# Substitutions in a nanobody against a bacterial GFA family protein

Target, a bacterial GFA family protein: MAAGRCLCGGVRYEIAGELAQPIACHCSQCARTSGNFAAMAACKSEDLRLSAAETLRWYQSSENAQRGFCSRCGGNLFWKTVPGVETYVTVGTLDRPTGLRLSEHIYVGSKSDFYDLTDGLPQKHEW

Starting nanobody (both chains are numbered sequentially): EVQLVESGGGLVQPGGSLRLSCAASGFTHVVIGDSWVRQAPGKGLEWIGRINFLGEKKYNPSLKSLVTISRDNSKNTLYLQMNSLRAEDTATYYCARETAIFPYGGRRPSEKELYWGQGTTVTVSS

A model of the two together, with the target as the first chain:
């Protein structure tokens, strides 16, 4: 059972199911919300349990998508569509060891100019 | 059950305009792109354009001045506006949707699943 939290602990979660291997999204929204890019792993929303949610807030980042973050420390934890059955967790918020490895890069066509991708993973211009 | 249903086809005179709709329902995975494609009688499929999950649009260059794709996510509906219609625009028009599939277990890239509607027929004739 995986577990994670924001920096301050105001948001804590557990995942009672599988996590997909994470993807790195280099789109402009992920750059602005996560500072560089977002590495995210999917789980079924029904498997995600919040054990602390006092500081959790949701930002409507597009008409049908929301980003969950901690209002106290600023940690970005979640992305999901509404409606949708999956929630994506930012893998840096997971307790280590995670047992996860990046599987691909998406939206490399809009990647920021200040880093290179050299890990040999598949790269998609968009998704 | 996922479903794409096109509507708005029919008979239109040359020079006329028409707006097609594609109503989506039952989709629970992330939608990464929606497209319009057409097939004239006796011909192959012709790609018209696509709108991705960020709202960015791309069009077939030969049709770009004649068509506009839009999406109303609150209604889960994709639209195709067509103007200055000609006889050669007579075709069955299909919408298509791609979703992302994330394999659990193993280190594998995400995959795509493609869904098609049944089509709506547009006839451009005097």
């Amino acid at each position: 059972m995986a577990a994670g939290r924001c920096l301050c602990g105001g948001v804590r979660y557990e995942i009672a199911g599988e996590l997909a291997q994470p993807i790195a999204c280099h789109c402009s929204q992920c750059a602005r919300t996560s500072g560089n890019f977002a590495a995210m792993a999917a789980c079924k929303s029904e498997d995600l349990r919040l054990s602390a949610a006092e500081t959790l807030r949701w930002y409507q980042s597009s008409e049908n998508a929301q980003r969950g973050f901690c209002s106290r420390c600023g940690g970005n934890l979640f992305w999901k569509t509404v409606p949708g059955v999956e929630t994506y967790v930012t893998v840096g918020t997971l307790d280590r060891p995670t047992g996860l490895r990046l599987s691909e890069h998406i939206y490399v066509g809009s990647k920021s100019d200040f880093y290179d991708l050299t890990d040999g993973l598949p790269q998609k211009h968009e998704w | 059950e996922v479903q794409l249903v096109e509507s708005g086809g029919g008979l239109v005179q040359p020079g006329g305009s028409l707006r097609l709709s594609c109503a989506a329902s039952g989709f629970t995975h992330v939608v990464i792109g929606d497209s319009w494609v057409r097939q004239a009688p006796g011909k192959g499929l012709e790609w018209i354009g696509r709108i991705n999950f960020l709202g960015e649009k791309k069009y077939n260059p030969s049709l770009k001045s004649l068509v506009t794709i839009s999406r109303d996510n609150s209604k889960n509906t994709l639209y195709l506006q067509m103007n200055s219609l000609r006889a050669e625009d007579t075709a069955t028009y299909y919408c298509a949707r791609e979703t992302a599939i994330f394999p659990y277990g193993g280190r594998r890239p995400s995959e795509k699943e493609l869904y098609w509607g049944q089509g709506t027929t547009v006839t451009v004739s005097s």

All structures and binding effects described here are computed predictions, not laboratory measurements.

1. What happens when nanobody Ile32, in CDR1, changes to Met? The substitution is predicted to impair binding severely, so the starting design remains the baseline. Ile32 rests against Trp127, the target's last residue, whereas the Met variant cannot be placed reliably on the target. A compact, branched side chain may suit this ring better than a long, flexible one.

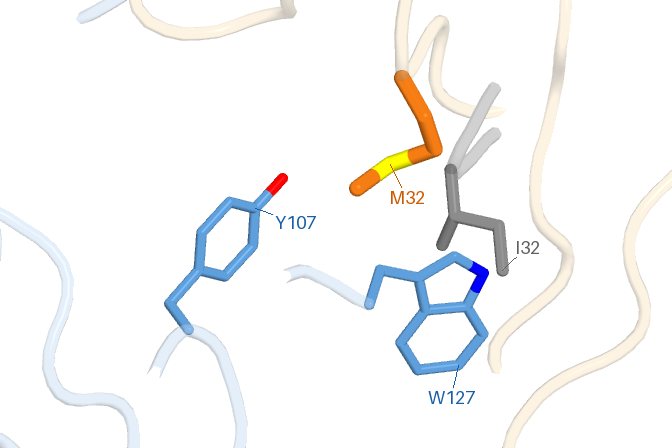
Ile32 to Met near target Tyr107 and Trp127, with the old side chain gray, the new one orange and target residues blue. Each close-up shows one of several predicted models, with close polar atoms joined by dashes; some don't hold up in repeat predictions, and the text doesn't count them.

2. How does the nanobody fare with Val30 to Pro in CDR1 and Pro109 to Gly in CDR3? It scores about level with the baseline, and neither substitution is kept. Pro30 preserves valine's contacts with target Trp79, Tyr88 and Trp127 and adds Thr81. Gly109 gives up proline's packing against target Glu104 and Pro122. Elsewhere, nanobody Arg50 gains a salt bridge to target Glu126, while nanobody Arg107 leaves target Arg101 and Leu102. Gains and losses may cancel.

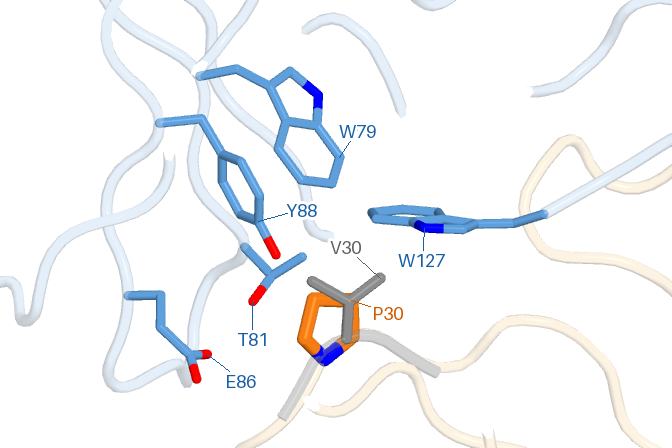
Val30 to Pro among target Trp79, Thr81, Tyr88 and Trp127.

3. What is the effect of Thr28 to Val with His29 to Asn, both in CDR1? The pair is predicted to improve binding and becomes the baseline. Like threonine, Val28 lies against target Val85 and shares a backbone hydrogen bond with it. Position 29 shifts from grazing target Glu86 to grazing Pro83 and Gly84, and nanobody Val31 now meets target Pro83. Trading a hydroxyl for a methyl plausibly suits this nonpolar patch, though neither substitution is tested alone.

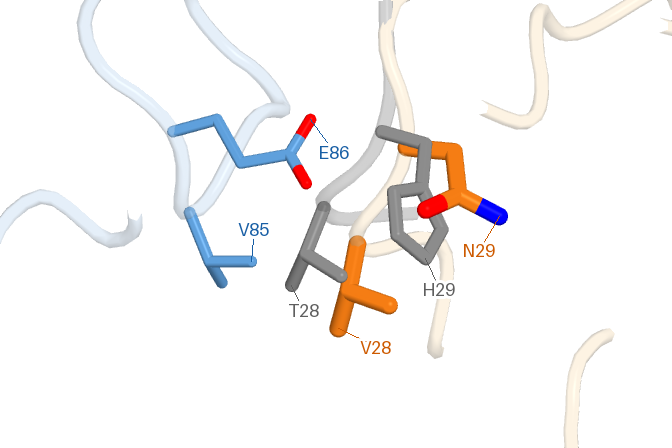
Thr28 to Val and His29 to Asn beside target Val85 and Glu86.

4. What follows from Val30 to Ile and Val31 to Met in the same loop? The variant scores far below the baseline and is dropped. In the baseline, Val30 contacts target Tyr88 and Trp127, and Val31 contacts target Pro83. With the substitutions, no dependable binding arrangement emerges. Both new residues are still hydrophobic, so added bulk at either site may be the difficulty.

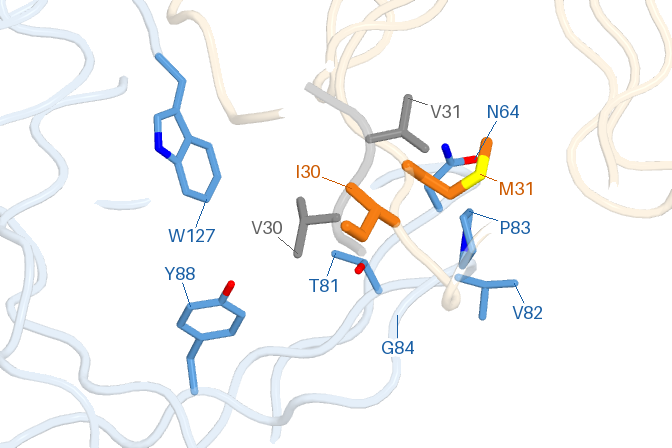
Val30 to Ile and Val31 to Met, overlaid on the baseline pose near target Pro83, Tyr88 and Trp127.

5. How does Ile32 to Thr in CDR1, with Lys112 to Ile in CDR3, affect the design? The combination is computed to be highly unfavorable, and the baseline stands. Both original residues lean on target Trp127, and Lys112 also hydrogen-bonds to its backbone. The variant's position is too uncertain to assign contacts. Threonine offers less nonpolar surface and isoleucine's side chain cannot donate a hydrogen bond, so either could be responsible.

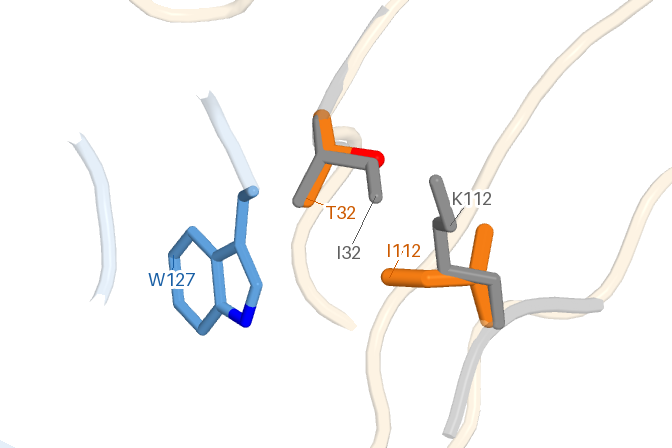
Lys112 to Ile and Ile32 to Thr, overlaid on the baseline pose at target Trp127.

6. What about Leu54 to Arg in CDR2 with Lys112 to Leu in CDR3? This pair is predicted to weaken binding greatly and is discarded. Leu54 sits against target Cys27, Gln29 and Tyr107, and Lys112 holds target Trp127, but the variant yields no trustworthy complex. Arginine may fit leucine's site poorly. Losing the lysine is also a plausible cause, shared with the previous trial but never isolated.

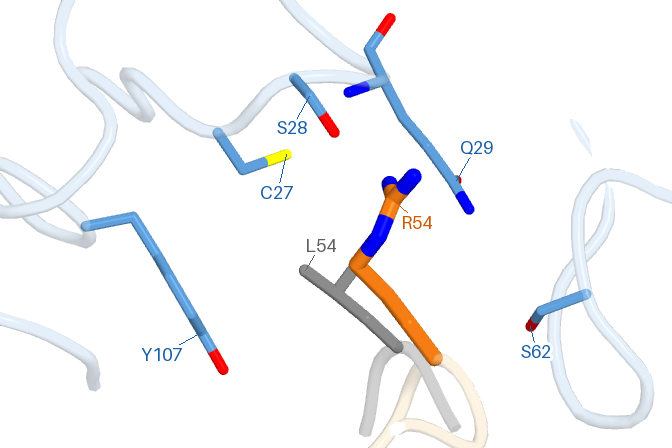
Leu54 to Arg, overlaid on the baseline pose near target Cys27, Gln29 and Tyr107.

7. What comes of Phe102 to Thr and Pro109 to Ser, both in CDR3? Together they are computed to be favorable and are carried forward. Phe102's contacts with target Ile23, Tyr88 and Trp127 give way to a hydrogen bond from Thr102 to target Glu86. Ser109 retains proline's contacts with target Glu104 and Pro122. Target Glu126 gains a salt bridge from nanobody Arg50 and a hydrogen bond from nanobody Asn52, while CDR1 loses some packing and Val28's backbone hydrogen bond. The polar gains may outweigh these losses, but each substitution's share is unknown.

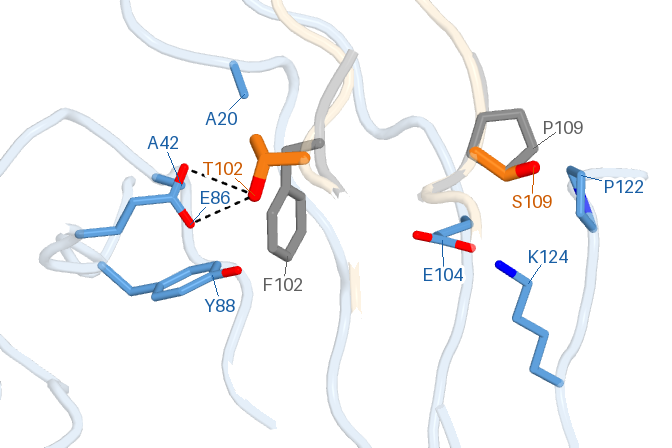
Phe102 to Thr and Pro109 to Ser with target Glu86, Tyr88, Glu104 and Pro122.

8. How do Asn52 to Phe and Phe53 to Trp, in CDR2, compare with the baseline? They score far below it and are not retained. Asn52 hydrogen-bonds to target Glu126 and Phe53 touches target Trp79, whereas the variant has no reliably modelled fit. Losing a polar partner for the glutamate, crowding the loop with larger rings, or both could explain this.

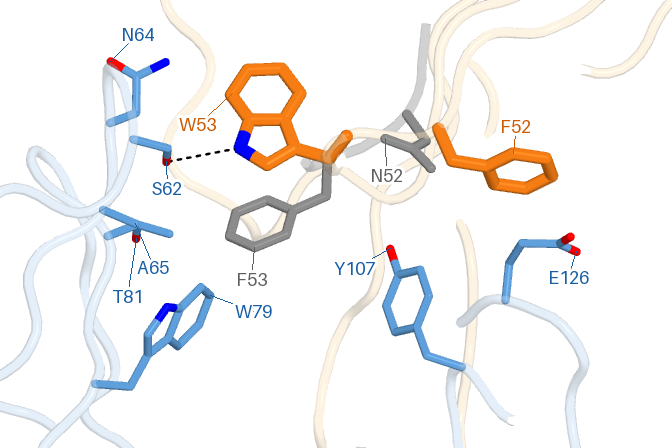
Asn52 to Phe and Phe53 to Trp near target Trp79, Tyr107 and Glu126.

9. What does Gly106 to Thr do in CDR3? Predicted binding is essentially unchanged, and glycine stays. Either residue only brushes target Gln21, so the added side chain seems to have little to engage.

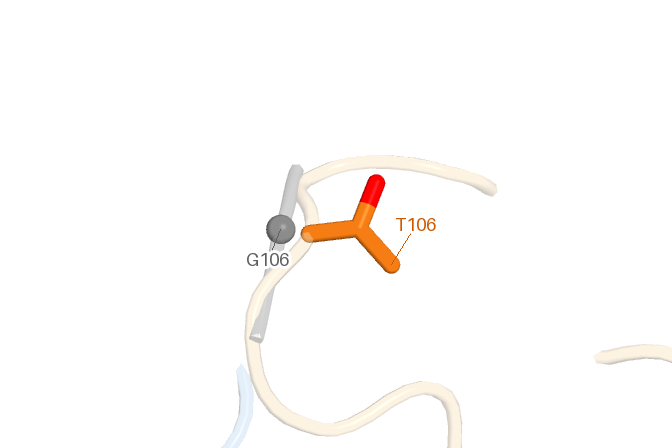
Gly106 to Thr, with no target residue near enough to draw.

10. What results from Phe53 to Ile in CDR2? It is predicted to strengthen binding and joins the baseline. Ile53 keeps the contact with target Trp79, adds Thr81 and makes a backbone hydrogen bond to target Ser62. Nanobody framework residue Arg71 now reaches target Asn64, although nanobody Asn52 loses its packing against target Glu126. The smaller, branched side chain may let the loop settle more snugly while staying hydrophobic.

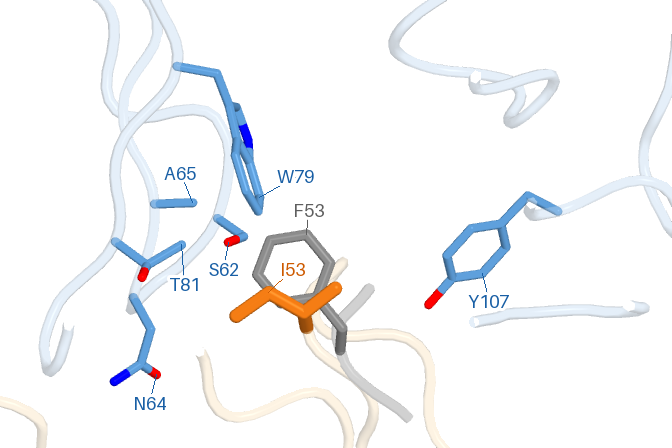
Phe53 to Ile near target Ser62, Asn64, Trp79 and Thr81.

11. How does the design respond to Tyr104 to Thr in CDR3? It scores below the baseline, so tyrosine remains. Tyr104 spreads across target Glu18, Leu19, Ala20 and Glu86 and hydrogen-bonds to Glu86, whereas Thr104 only skims Glu18. Nanobody Arg107 also loses contact with target Gln21 and Arg101. Threonine has a hydroxyl but apparently lacks the ring's reach and surface.

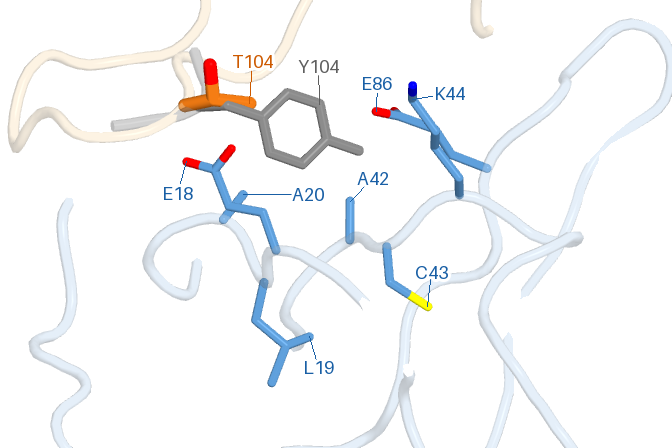
Tyr104 to Thr beside target Glu18, Leu19, Ala20 and Glu86.

12. Where do Val28 to Met and Asn29 to Tyr, in CDR1, leave the design? They are computed to be roughly neutral and are not adopted. Met28 keeps the packing and backbone hydrogen bond that Val28 makes with target Val85 in the current baseline, and adds target Pro83 and Gly84. Tyr29 lies against target Val85 and Glu86, whereas Asn29 hardly meets the target. Nanobody Ile53, Arg71 and Tyr104 each lose some packing, which may offset these gains.

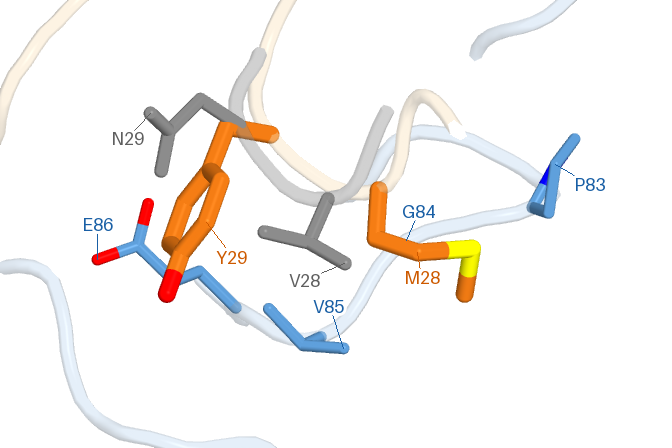
Val28 to Met and Asn29 to Tyr along target Pro83, Gly84, Val85 and Glu86.

13. What happens with Asn52 to Arg in CDR2 and Arg107 to Leu in CDR3? The pair is predicted to impair binding sharply, and the baseline holds. Arg52 replaces the hydrogen bond to target Glu126 with a salt bridge and also bonds to the backbone of target Trp127. Leu107, however, makes no lasting contact, while Arg107 lies along target Gln21, Arg101 and Ser103 and hydrogen-bonds to the backbone of target Leu102. Nanobody Ile53, Leu54 and Arg71 lose contacts too. Arg107 may be valuable despite the like charge nearby, or Arg52 may disturb its own loop.

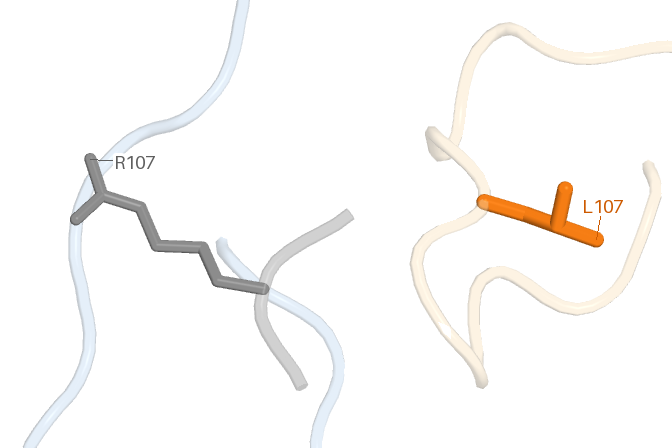
Arg107 to Leu, with the old nanobody overlaid on the new pose and no target residue near enough to draw.

14. What is the outcome of Arg50 to Gln with Ile53 to Pro in CDR2? The combination is computed to be unfavorable and is set aside. Position 50 has only marginal contact with target Glu126 before and after. Pro53 retains the backbone hydrogen bond to target Ser62 but loses isoleucine's packing against target Trp79 and Thr81. Hydrogen bonds from nanobody Asn52 to target Glu126 and from nanobody Asn73 to target Asn64 also vanish. Proline may be too short or rigid here, though Gln50 could contribute.

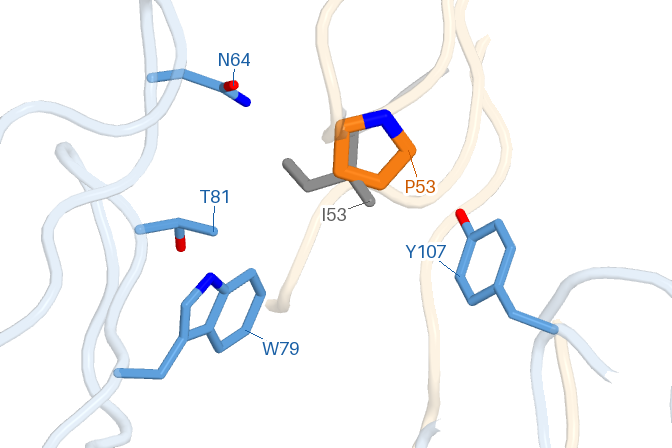
Ile53 to Pro near target Asn64, Trp79, Thr81 and Tyr107.

15. How does Leu54 to Phe in CDR2 turn out? It scores about the same as the baseline, which keeps leucine. Both residues contact target Cys27, Gln29 and Tyr107, suggesting that either hydrophobic shape fits. Nanobody Ile53 loses its links to target Ser62 and Thr81, and nanobody Arg71 its packing against target Asn64. The contacts do not explain why these losses cost so little.

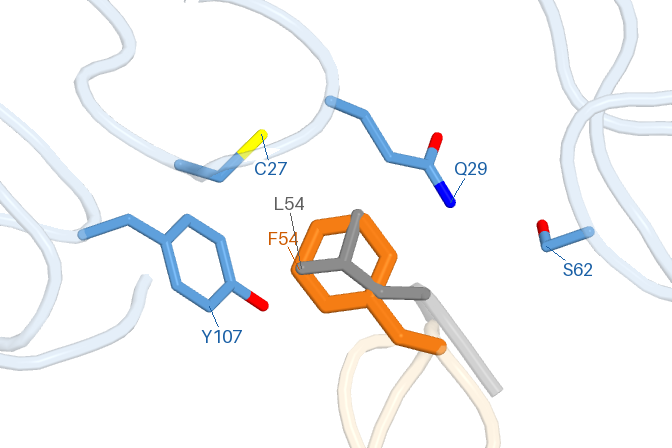
Leu54 to Phe with target Cys27, Gln29, Ser62 and Tyr107.

The best design overall comes from trial 10 and carries Thr28 to Val, His29 to Asn, Phe53 to Ile, Phe102 to Thr and Pro109 to Ser. It scores far above the starting nanobody, and its interface is predicted with confidence.

Its sequence is: EVQLVESGGGLVQPGGSLRLSCAASGFVNVVIGDSWVRQAPGKGLEWIGRINILGEKKYNPSLKSLVTISRDNSKNTLYLQMNSLRAEDTATYYCARETAITPYGGRRSSEKELYWGQGTTVTVSS

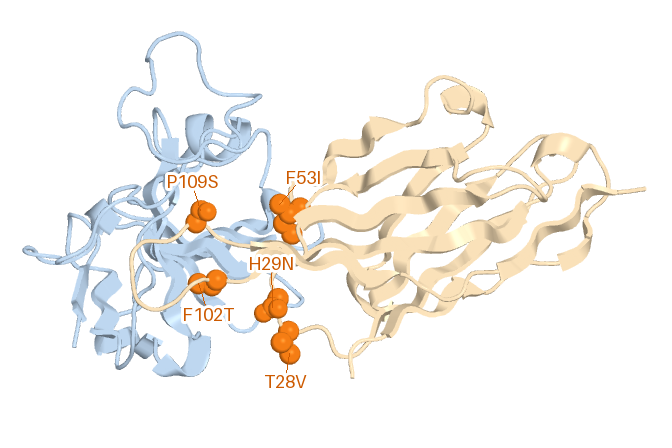
The final complex, with the target pale blue, the nanobody pale orange and side chains that differ from the start as orange spheres.

Against this target, the predictions favor compact hydrophobic residues at nanobody positions 30, 32 and 53, around target Trp79 and Trp127. Isoleucine is the best residue tried at 53, while 54 accepts leucine or phenylalanine. Nanobody Val28 with Asn29 suits the target loop from Pro83 to Val85, and position 104 favors tyrosine's broad ring and hydroxyl. The favored polar contacts join nanobody Thr102 (introduced with Ser109) to target Glu86, nanobody Asn52 to target Glu126, and nanobody Arg107 and Lys112 to the target's backbone. Nanobody Ser110, never varied, hydrogen-bonds to target Glu104, Lys124 and Trp127.

The predictions disfavor methionine at nanobody position 32 and threonine at 104. From paired substitutions only, they also argue against enlarging 30 and 31, placing bulky residues at 52, using threonine at 32, tryptophan or proline at 53 or arginine at 54, and making 107 or 112 hydrophobic.